# Reshaping a nanobody against a DUF4020 protein

The nanobody covered a largely helical surface of a DUF4020 domain-containing protein from Bacillaceae, where a tryptophan, a tyrosine and two histidines lay among loops and charged side chains. All structures and binding outcomes described here were computed, not measured.

Target sequence: MIDVLTNILKNDRLDEYPLFEKFCSLKDKGLRKESFKALSSFIDEAETWDNHAQQNFACWLFALLETSDDIHHILVHPLEMDLLKPLLEAWMKTNPEDPRPYRWYGVFLNAENRVDYLNNALRLGGSNEQLSLLTLIDIHLNALWYSFHHISEDLYLGDIKEDQALLTKSRQLNNKVDCQQTRKSNNEQLNYYQDLLNDWMLFKEKQSKGFVEWCENKGRIYPWVKSYYYEK

Starting nanobody: EVQLVESGGGLVQPGRSLTLSCAASGFTRGDYAYGWYRQAPGKQRELVAAINDGNKYLADSVKGRFTISRDNAKNSIYLQMNSLRPEDTALYYCAREERPRVGFYSVWGQGTQVTVSS

Predicted starting complex, target first:
């Protein structure tokens, strides 16, 4: 995917937003203080817009974010907190049946309750909400990764019941993924973590050599064991 | 590009407290894990504490004495070390760890020395 700043600066509609264009251009030049001044002016202008104009900007911006890498280059704190969050929250109140503000909130914004927003997007938009679905699965896979990423040192960082629930729910979500290749890849990751969880539960019951050695004695070799420390 | 800078180490007497800080450049979402590690002379590096979205881990050797916390507004991770003992003497590192797309990836700070001695 293309960097978000590059994707925005090439877009034909950017000239509809001259203060936002100024923000993006100054940021691209590395002129941090000047870029935040332009952003502050843009936010002040955008706060005077009616709901339709604000929603049109959001549709344009978030469509670009959906196809871009490194979105944090644009989703800086003032843009997120002073414009985009209030905009999407107001949209949810006035058009509660529209999945788009819930999707963008859960996918792109820094919120503690992202899962709730993504679940609402899925409820409202169904199978059309593939990005919300994939994002929710990725959040679950990251939680499972966290639980197991030190397991080769006999450190399980998770909770067995919570991780089993994540695995079960993630399989149900993955059944709804349209892309067969992505669905396959997600299932392979879920099988990997399911196998690890099952083995850890057995290892803990029986105690107590190292987990790696115990797995190998049972004929199971996990790829993660050999690549744990390849960067420092 | 992420850089981690540790601070707060020093020489302290047994039973005293220190707070280690780890400042991360760039904003981090809750999809990264952070860990505090320590390495004493002649020993292997060991994980002391880890945090991800409020899920916290503390090694058995420090449970009840150390706590880990995260301040998203300051892009900072903290290790509060209470009731320090001579065996806590080590070089303490902060690390950010990321679920691999093509392998395991971590970013390490330079470390901050903690020395506990009479």
């Amino acid at each position: 995917m293309i960097d978000v700043l590059t994707n925005i600066l090439k877009n034909d509609r950017l000239d509809e937003y001259p203060l936002f264009e100024k923000f993006c251009s100054l940021k691209d030049k590395g002129l941090r203080k000047e870029s935040f001044k332009a952003l502050s002016s843009f936010i002040d202008e955008a706060e005077t817009w009616d709901n339709h104009a604000q929603q049109n900007f959001a549709c344009w911006l978030f469509a670009l974010l959906e196809t871009s890498d490194d979105i944090h280059h644009i989703l800086v704190h003032p843009l997120e907190m002073d414009l985009l969050k209030p905009l999407l929250e107001a949209w949810m109140k006035t058009n509660p049946e529209d999945p788009r503000p819930y999707r963008w909130y859960g996918v792109f914004l820094n919120a503690e309750n992202r899962v709730d927003y993504l679940n609402n997007a899925l409820r409202l938009g169904g199978s059309n909400e593939q990005l919300s679905l994939l994002t929710l699965i990725d959040i679950h896979l990251n939680a499972l990764w966290y639980s197991f990423h030190h397991i080769s040192e006999d450190l399980y960082l998770g909770d067995i019941k919570e991780d089993q629930a994540l695995l079960t729910k993630s399989r149900q979500l993955n059944n709804k993924v349209d892309c067969q290749q992505t669905r396959k890849s997600n299932n392979e990751q879920l099988n990997y973590y399911q196998d690890l969880l099952n083995d850890w539960m057995l290892f803990k019951e029986k105690q107590s050599k190292g987990f790696v050695e115990w797995c190998e004695n049972k004929g199971r070799i996990y790829p993660w064991v050999k690549s744990y420390y390849y960067e420092k | 590009e992420v850089q981690l800078v540790e601070s707060g180490g020093g020489l302290v007497q047994p039973g005293r407290s220190l707070t280690l800080s780890c400042a991360a450049s760039g904003f981090t979402r809750g999809d990264y894990a952070y860990g505090w590690y320590r390495q004493a002379p002649g020993k292997q590096r060991e994980l002391v504490a880890a945090i991800n979205d409020g899920n916290k881990y503390l090694a058995d050797s420090v449970k009840g004495r150390f706590t880990i916390s995260r301040d998203n507004a300051k892009n900072s991770i903290y290790l509060q070390m209470n009731s320090l003992r001579p065996e806590d003497t080590a070089l303490y590192y902060c690390a950010r760890e990321e679920r691999p797309r093509v392998g395991f990836y971590s970013v390490w700070g330079q470390g901050t020395q903690v020395t506990v001695s009479s």

Residues are numbered sequentially along each chain, not by an antibody scheme. Initially, the binder's Ala33 in CDR1 and Ala50 and Asn52 in CDR2 surrounded target Tyr146. In CDR3, Glu97, Arg99 and Pro100 lay against target Trp145, while framework Tyr37 and Leu47 met target His150. Each variant was built on and compared with the best design so far, called the working design, which changed only when a variant ranked higher.

## 1. E98V/R101G/S106T

The CDR3 mutations E98V/R101G/S106T were predicted to be strongly deleterious. Glu98 and Ser106 had only grazed target Trp145 and Glu231, respectively, and Arg101 had no consistent partner. The variant could not be placed reliably on the target, a result these sparse contacts did not explain.

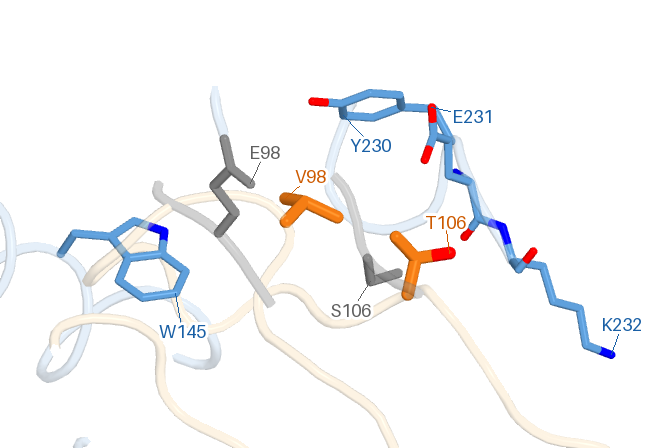
S106T and E98V laid onto the earlier pose near target Trp145 and Glu231, with old side chains gray, new ones orange and target residues blue. The close-ups each come from a single predicted structure, whose polar contacts are dashed; some don't hold up in repeat predictions, and the text doesn't count them.

## 2. Y105D

Y105D, in CDR3, was predicted to improve binding and entered the working design. Tyr105 had brushed target Glu231, whereas the aspartate made no lasting contact. No new interaction at this position accounted for the gain.

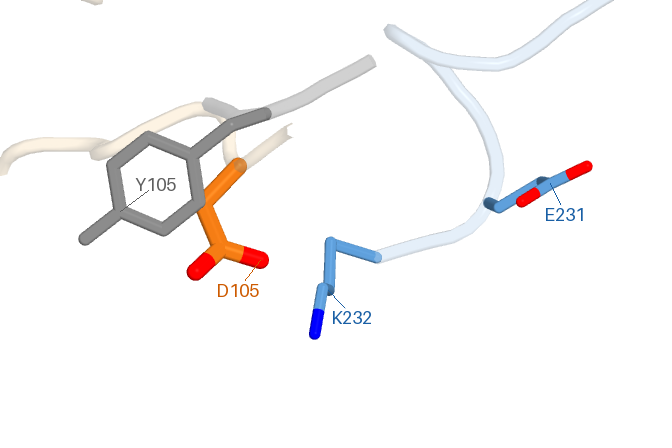
Y105D near target Glu231 and Lys232.

## 3. D53S/Y57D/R99Y

The variant D53S/Y57D/R99Y ranked lower. Tyr99 preserved the arginine's contacts with target Trp145 and Gln189 and added others, but could not replace its salt bridge to target Asp138. In CDR2, Asp57 still met target Tyr146 and Leu157, while Ser53 lost a marginal contact with target Ile139. The missing charge pair was a plausible cause, although it was not tested separately.

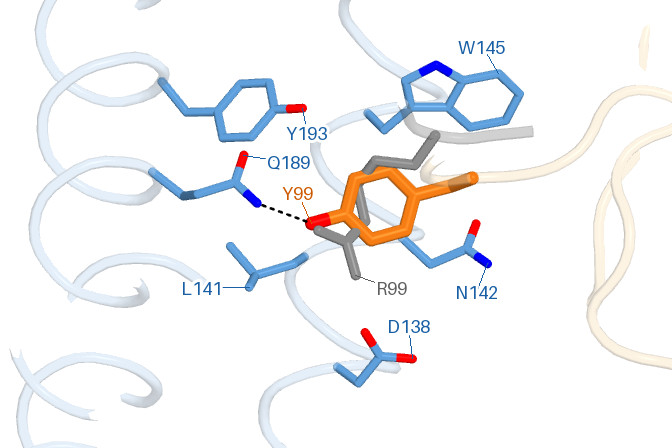
R99Y among target Asp138, Trp145 and Gln189.

## 4. E97I

E97I was expected to hurt binding. Glu97 had rested on target Trp145 and hydrogen-bonded to target His149. Isoleucine touched both, plus target Tyr146, but the pose shifted and binder Ala33 left Trp145. Extra nonpolar contact apparently did not compensate for depriving the histidine of a polar partner.

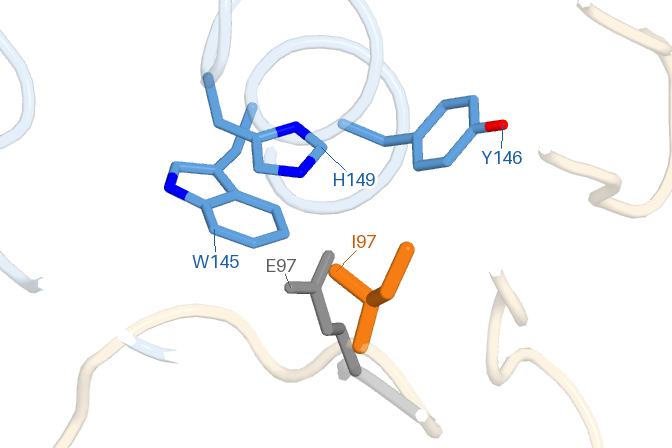
E97I beside target Trp145, Tyr146 and His149, with the old binder laid onto the new pose.

## 5. N52V/Y57M

Together, the CDR2 mutations N52V/Y57M were predicted to impair binding severely. Asn52 had lain against target Tyr146, while Tyr57 made a backbone hydrogen bond with that residue and touched target Leu157. No dependable pose emerged, suggesting that the fit around Tyr146 was sensitive to one or both changes.

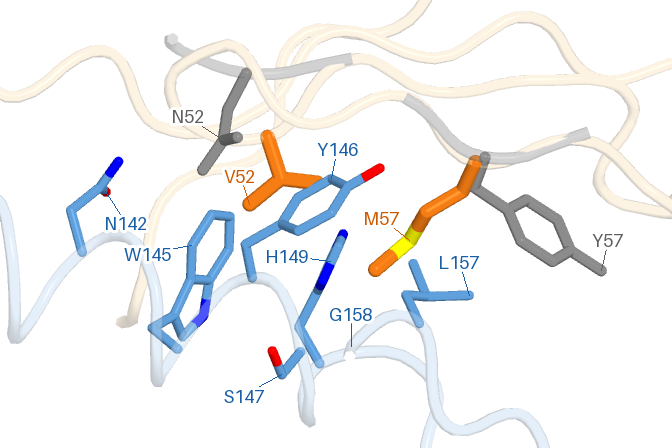
Y57M and N52V laid onto the earlier pose near target Tyr146 and Leu157.

## 6. D31T/Y57R

D31T/Y57R ranked far lower. In CDR1, Thr31 removed a negative charge near target Asp138 and hydrogen-bonded to target Arg114, both seemingly favorable changes. Arg57 stayed against target Leu157 but lost the backbone hydrogen bond to target Tyr146, and binder Asn55 no longer packed there either. These CDR2 losses may have outweighed any gain in CDR1.

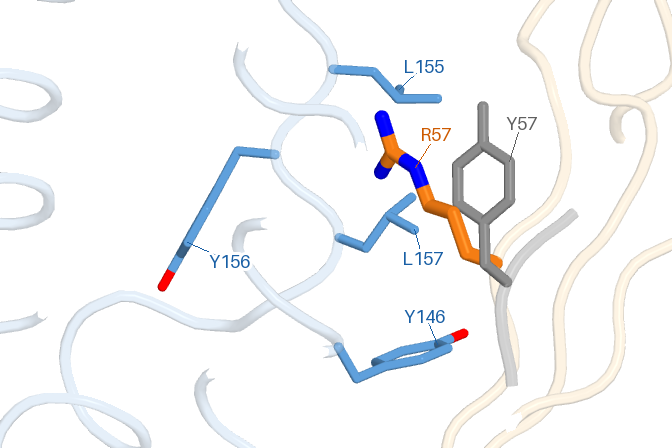
Y57R near target Tyr146 and Leu157.

## 7. E97W/R101M

The pair E97W/R101M was predicted to be very harmful. Trp97 spread across target Trp145, Tyr146, His149 and His150, without the glutamate's hydrogen bond, and the binder shifted. Met101 gave up the salt bridge that Arg101 made with target Asp138 in the working design. Either polar loss, or the bulk of the indole, could have been responsible.

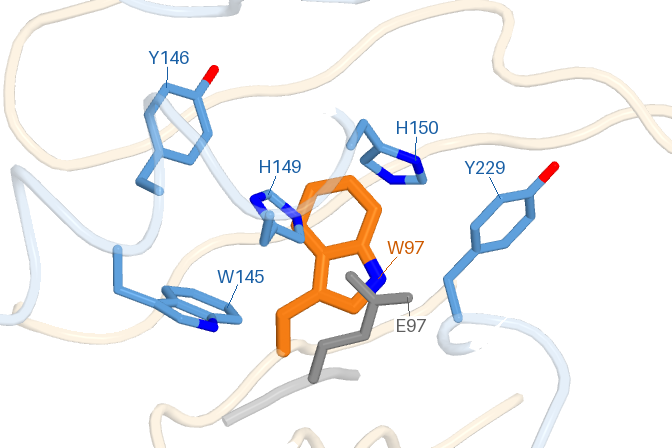
E97W among target Trp145, Tyr146, His149 and His150.

## 8. G30L

G30L, in CDR1, was predicted to be neutral and was not retained. Where glycine had no stable contact, leucine lay along target Asn110, Ala111 and Glu112 and made a backbone hydrogen bond to Asn110. The pose moved, however, costing Ala33 its contact with target Trp145 and Ala50 its backbone hydrogen bond to target Tyr146. Gains and losses may have cancelled.

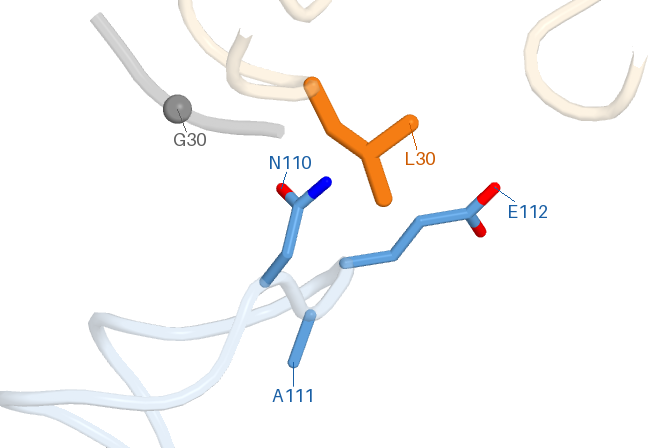
G30L beside target Asn110, Ala111 and Glu112, with the old binder laid onto the new pose.

## 9. N52A/R99S

Shortening two side chains with N52A/R99S was expected to hurt binding greatly. Ala52 still touched target Tyr146, and Ser99 still touched target Trp145, but the arginine's salt bridge to target Asp138 and hydrogen bond to target Gln189 disappeared. As in variant 3, this suggested a need for a long, positive side chain at 99, though N52A may have contributed.

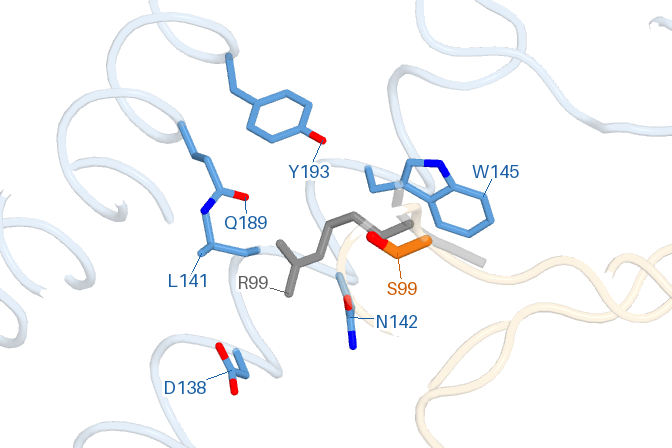
R99S near target Asp138, Trp145 and Gln189.

## 10. N52L/D53E/F104Y

N52L/D53E/F104Y was predicted to be beneficial, and all three mutations joined the working design. Leu52 kept the contact with target Tyr146 and also reached target Ala143, a nonpolar pair well suited to leucine. In CDR3, Tyr104 settled against target Tyr228, where Phe104 had lacked a persistent contact in the preceding design. Glu53 had no regular partner. Broader packing probably helped, but the individual contributions could not be separated.

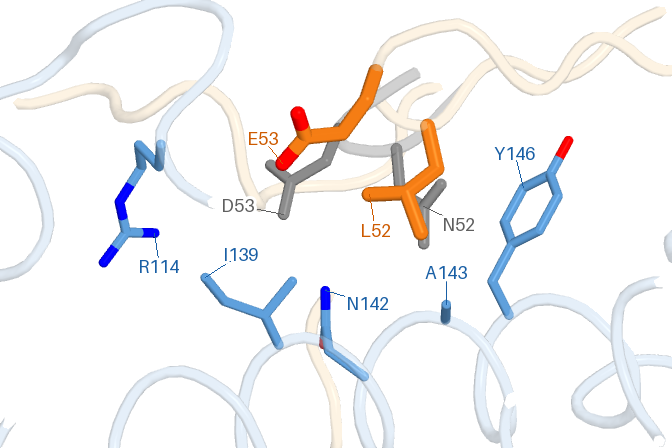
N52L and D53E near target Arg114, Ala143 and Tyr146.

## 11. F27R/L52V/E97R

With F27R/L52V/E97R, the nanobody ranked far lower. Phe27 in CDR1 had rested on target His72, Leu52 on target Ala143 and Tyr146, and Glu97 had hydrogen-bonded to target His149. Changing all three loops, with a charge reversal at 97, left no trustworthy pose from which to assign a cause.

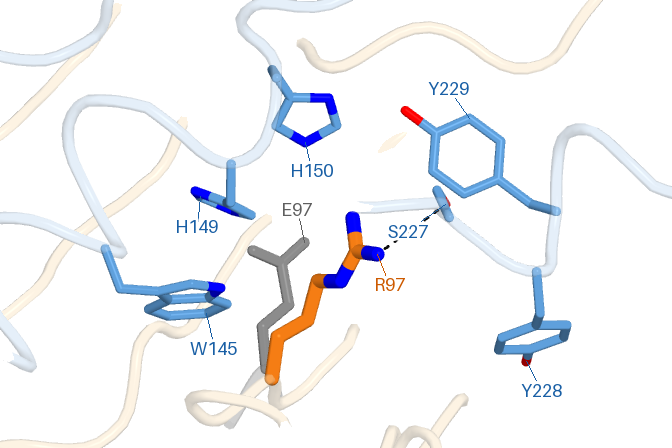
E97R with target Trp145, His149 and His150.

## 12. L52I/S106N

L52I/S106N was predicted to be strongly deleterious. Ile52 retained target Tyr146 but lost target Ala143, while Asn106 in CDR3 touched target Tyr228 as serine had. Isoleucine, like valine, branches next to the backbone, and that shape may have fitted position 52 poorly. An effect of Asn106 could not be excluded.

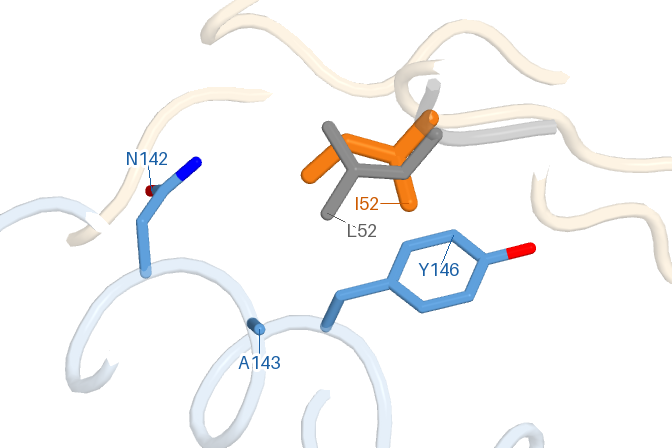
L52I beside target Asn142, Ala143 and Tyr146.

## 13. R29Y/N55S/S106T

The combination R29Y/N55S/S106T ranked about level with the working design and was set aside. In CDR1, Arg29 had sat near the like charge of target Arg114; tyrosine instead met target Ile71 and Phe108 and hydrogen-bonded to the backbone of target Val107. Ser55 in CDR2 lost a backbone hydrogen bond to target Tyr146, and Thr106 lost contact with target Tyr228, perhaps offsetting that gain.

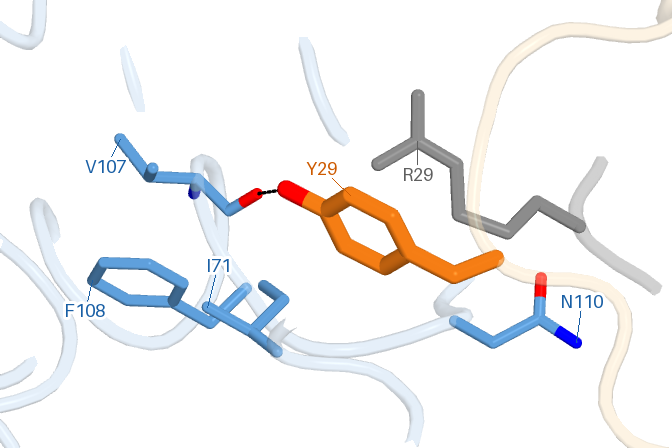
R29Y near target Ile71, Val107 and Phe108.

## 14. N55G

On its own, N55G was predicted to impair binding sharply. Asn55 had made a backbone hydrogen bond to target Tyr146, whereas glycine held no contact. Because serine had lost the same bond in a neutral variant, the added flexibility of glycine may also have mattered, loosening CDR2.

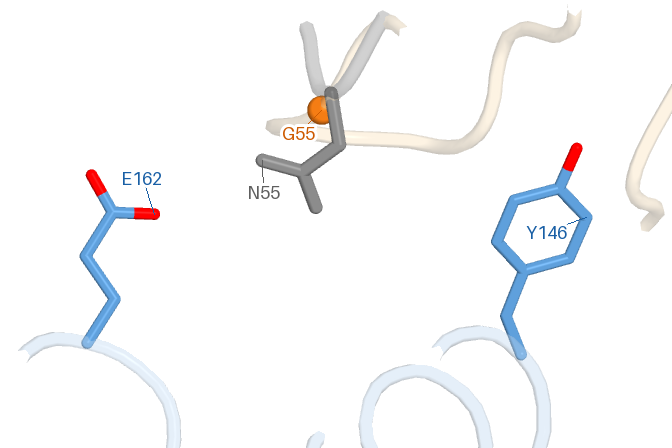
N55G near target Tyr146 and Glu162.

## 15. E98M/S106R

E98M/S106R was predicted to be harmless but offered no advantage, so it was not kept. Met98, like glutamate, only skimmed the target, and Arg106 lay against target Tyr229 instead of Tyr228. Binder Leu52 lost target Ala143 here too, so that loss alone seemed insufficient to explain variant 12.

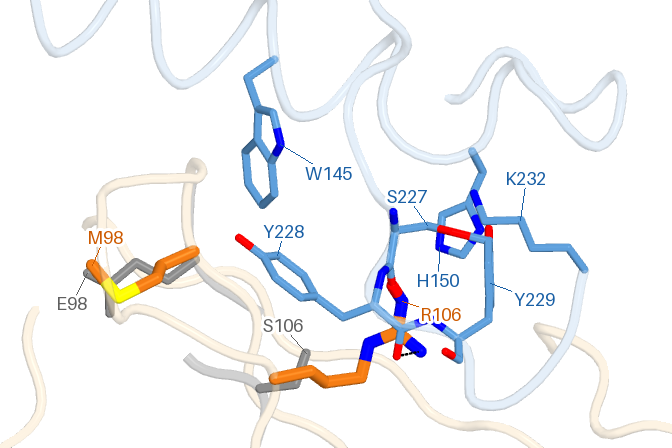
S106R and E98M near target Trp145, Tyr228 and Tyr229.

## 16. G30L/D31G

The CDR1 pair G30L/D31G was predicted to be helpful and was adopted. Leu30 kept a backbone hydrogen bond to target Asn110 and added packing against it and target Ala111. Gly31 preserved a backbone hydrogen bond to target Asn142 but gave up the aspartate's salt bridge to target Arg114, which paired with binder Glu53 instead. Since G30L had been neutral earlier, the gain may have depended on D31G or on the mutations adopted in between.

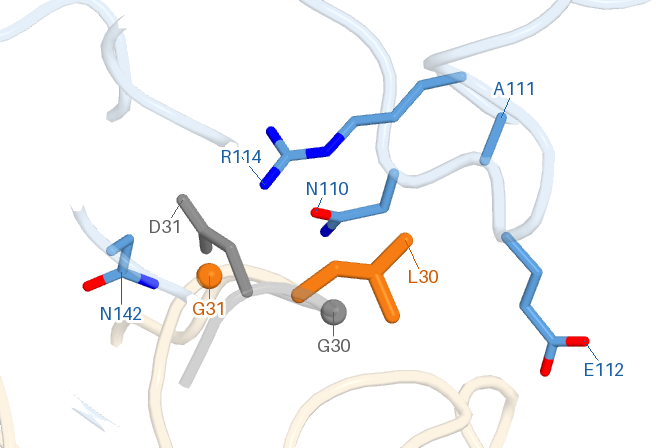
G30L and D31G near target Asn110, Ala111, Arg114 and Asn142.

## The resulting design and the target's preferences

The best design carried G30L/D31G/N52L/D53E/F104Y/Y105D. It ranked far higher than the starting nanobody, and its interface was predicted with confidence.

Final nanobody: EVQLVESGGGLVQPGRSLTLSCAASGFTRLGYAYGWYRQAPGKQRELVAAILEGNKYLADSVKGRFTISRDNAKNSIYLQMNSLRPEDTALYYCAREERPRVGYDSVWGQGTQVTVSS

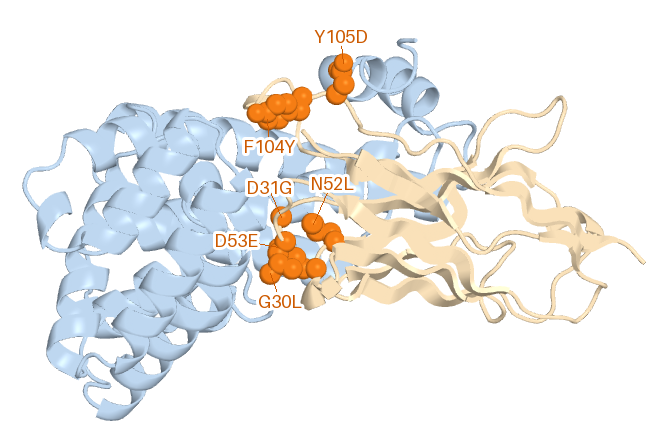
The final complex, with the target pale blue, the binder pale orange and side chains that differ from the start as orange spheres.

The predictions favored a binder that enclosed target Trp145 and Tyr146, using small side chains at 33 and 50, leucine at 52, asparagine at 55 and proline at 100. Binder Tyr37, Leu47 and Tyr57 extended this surface over target His150, Leu155 and Leu157. Polar partners completed it: Glu97 for target His149, Arg99 and Arg101 for target Asp138, and Glu53 for target Arg114. In CDR1, leucine at 30 with glycine at 31 suited the target loop around Asn110, while binder positions 98 and 106 tolerated some variety.

The clearest changes to avoid were glycine at 55 and isoleucine at 97, each predicted to hurt on its own. With less certainty, because other mutations accompanied them, the predictions also disfavored valine, isoleucine or alanine at 52, tryptophan or arginine at 97, and replacement of Tyr57, Arg99 or Arg101. They favored added packing that left the polar contacts with target Asp138 and His149 intact.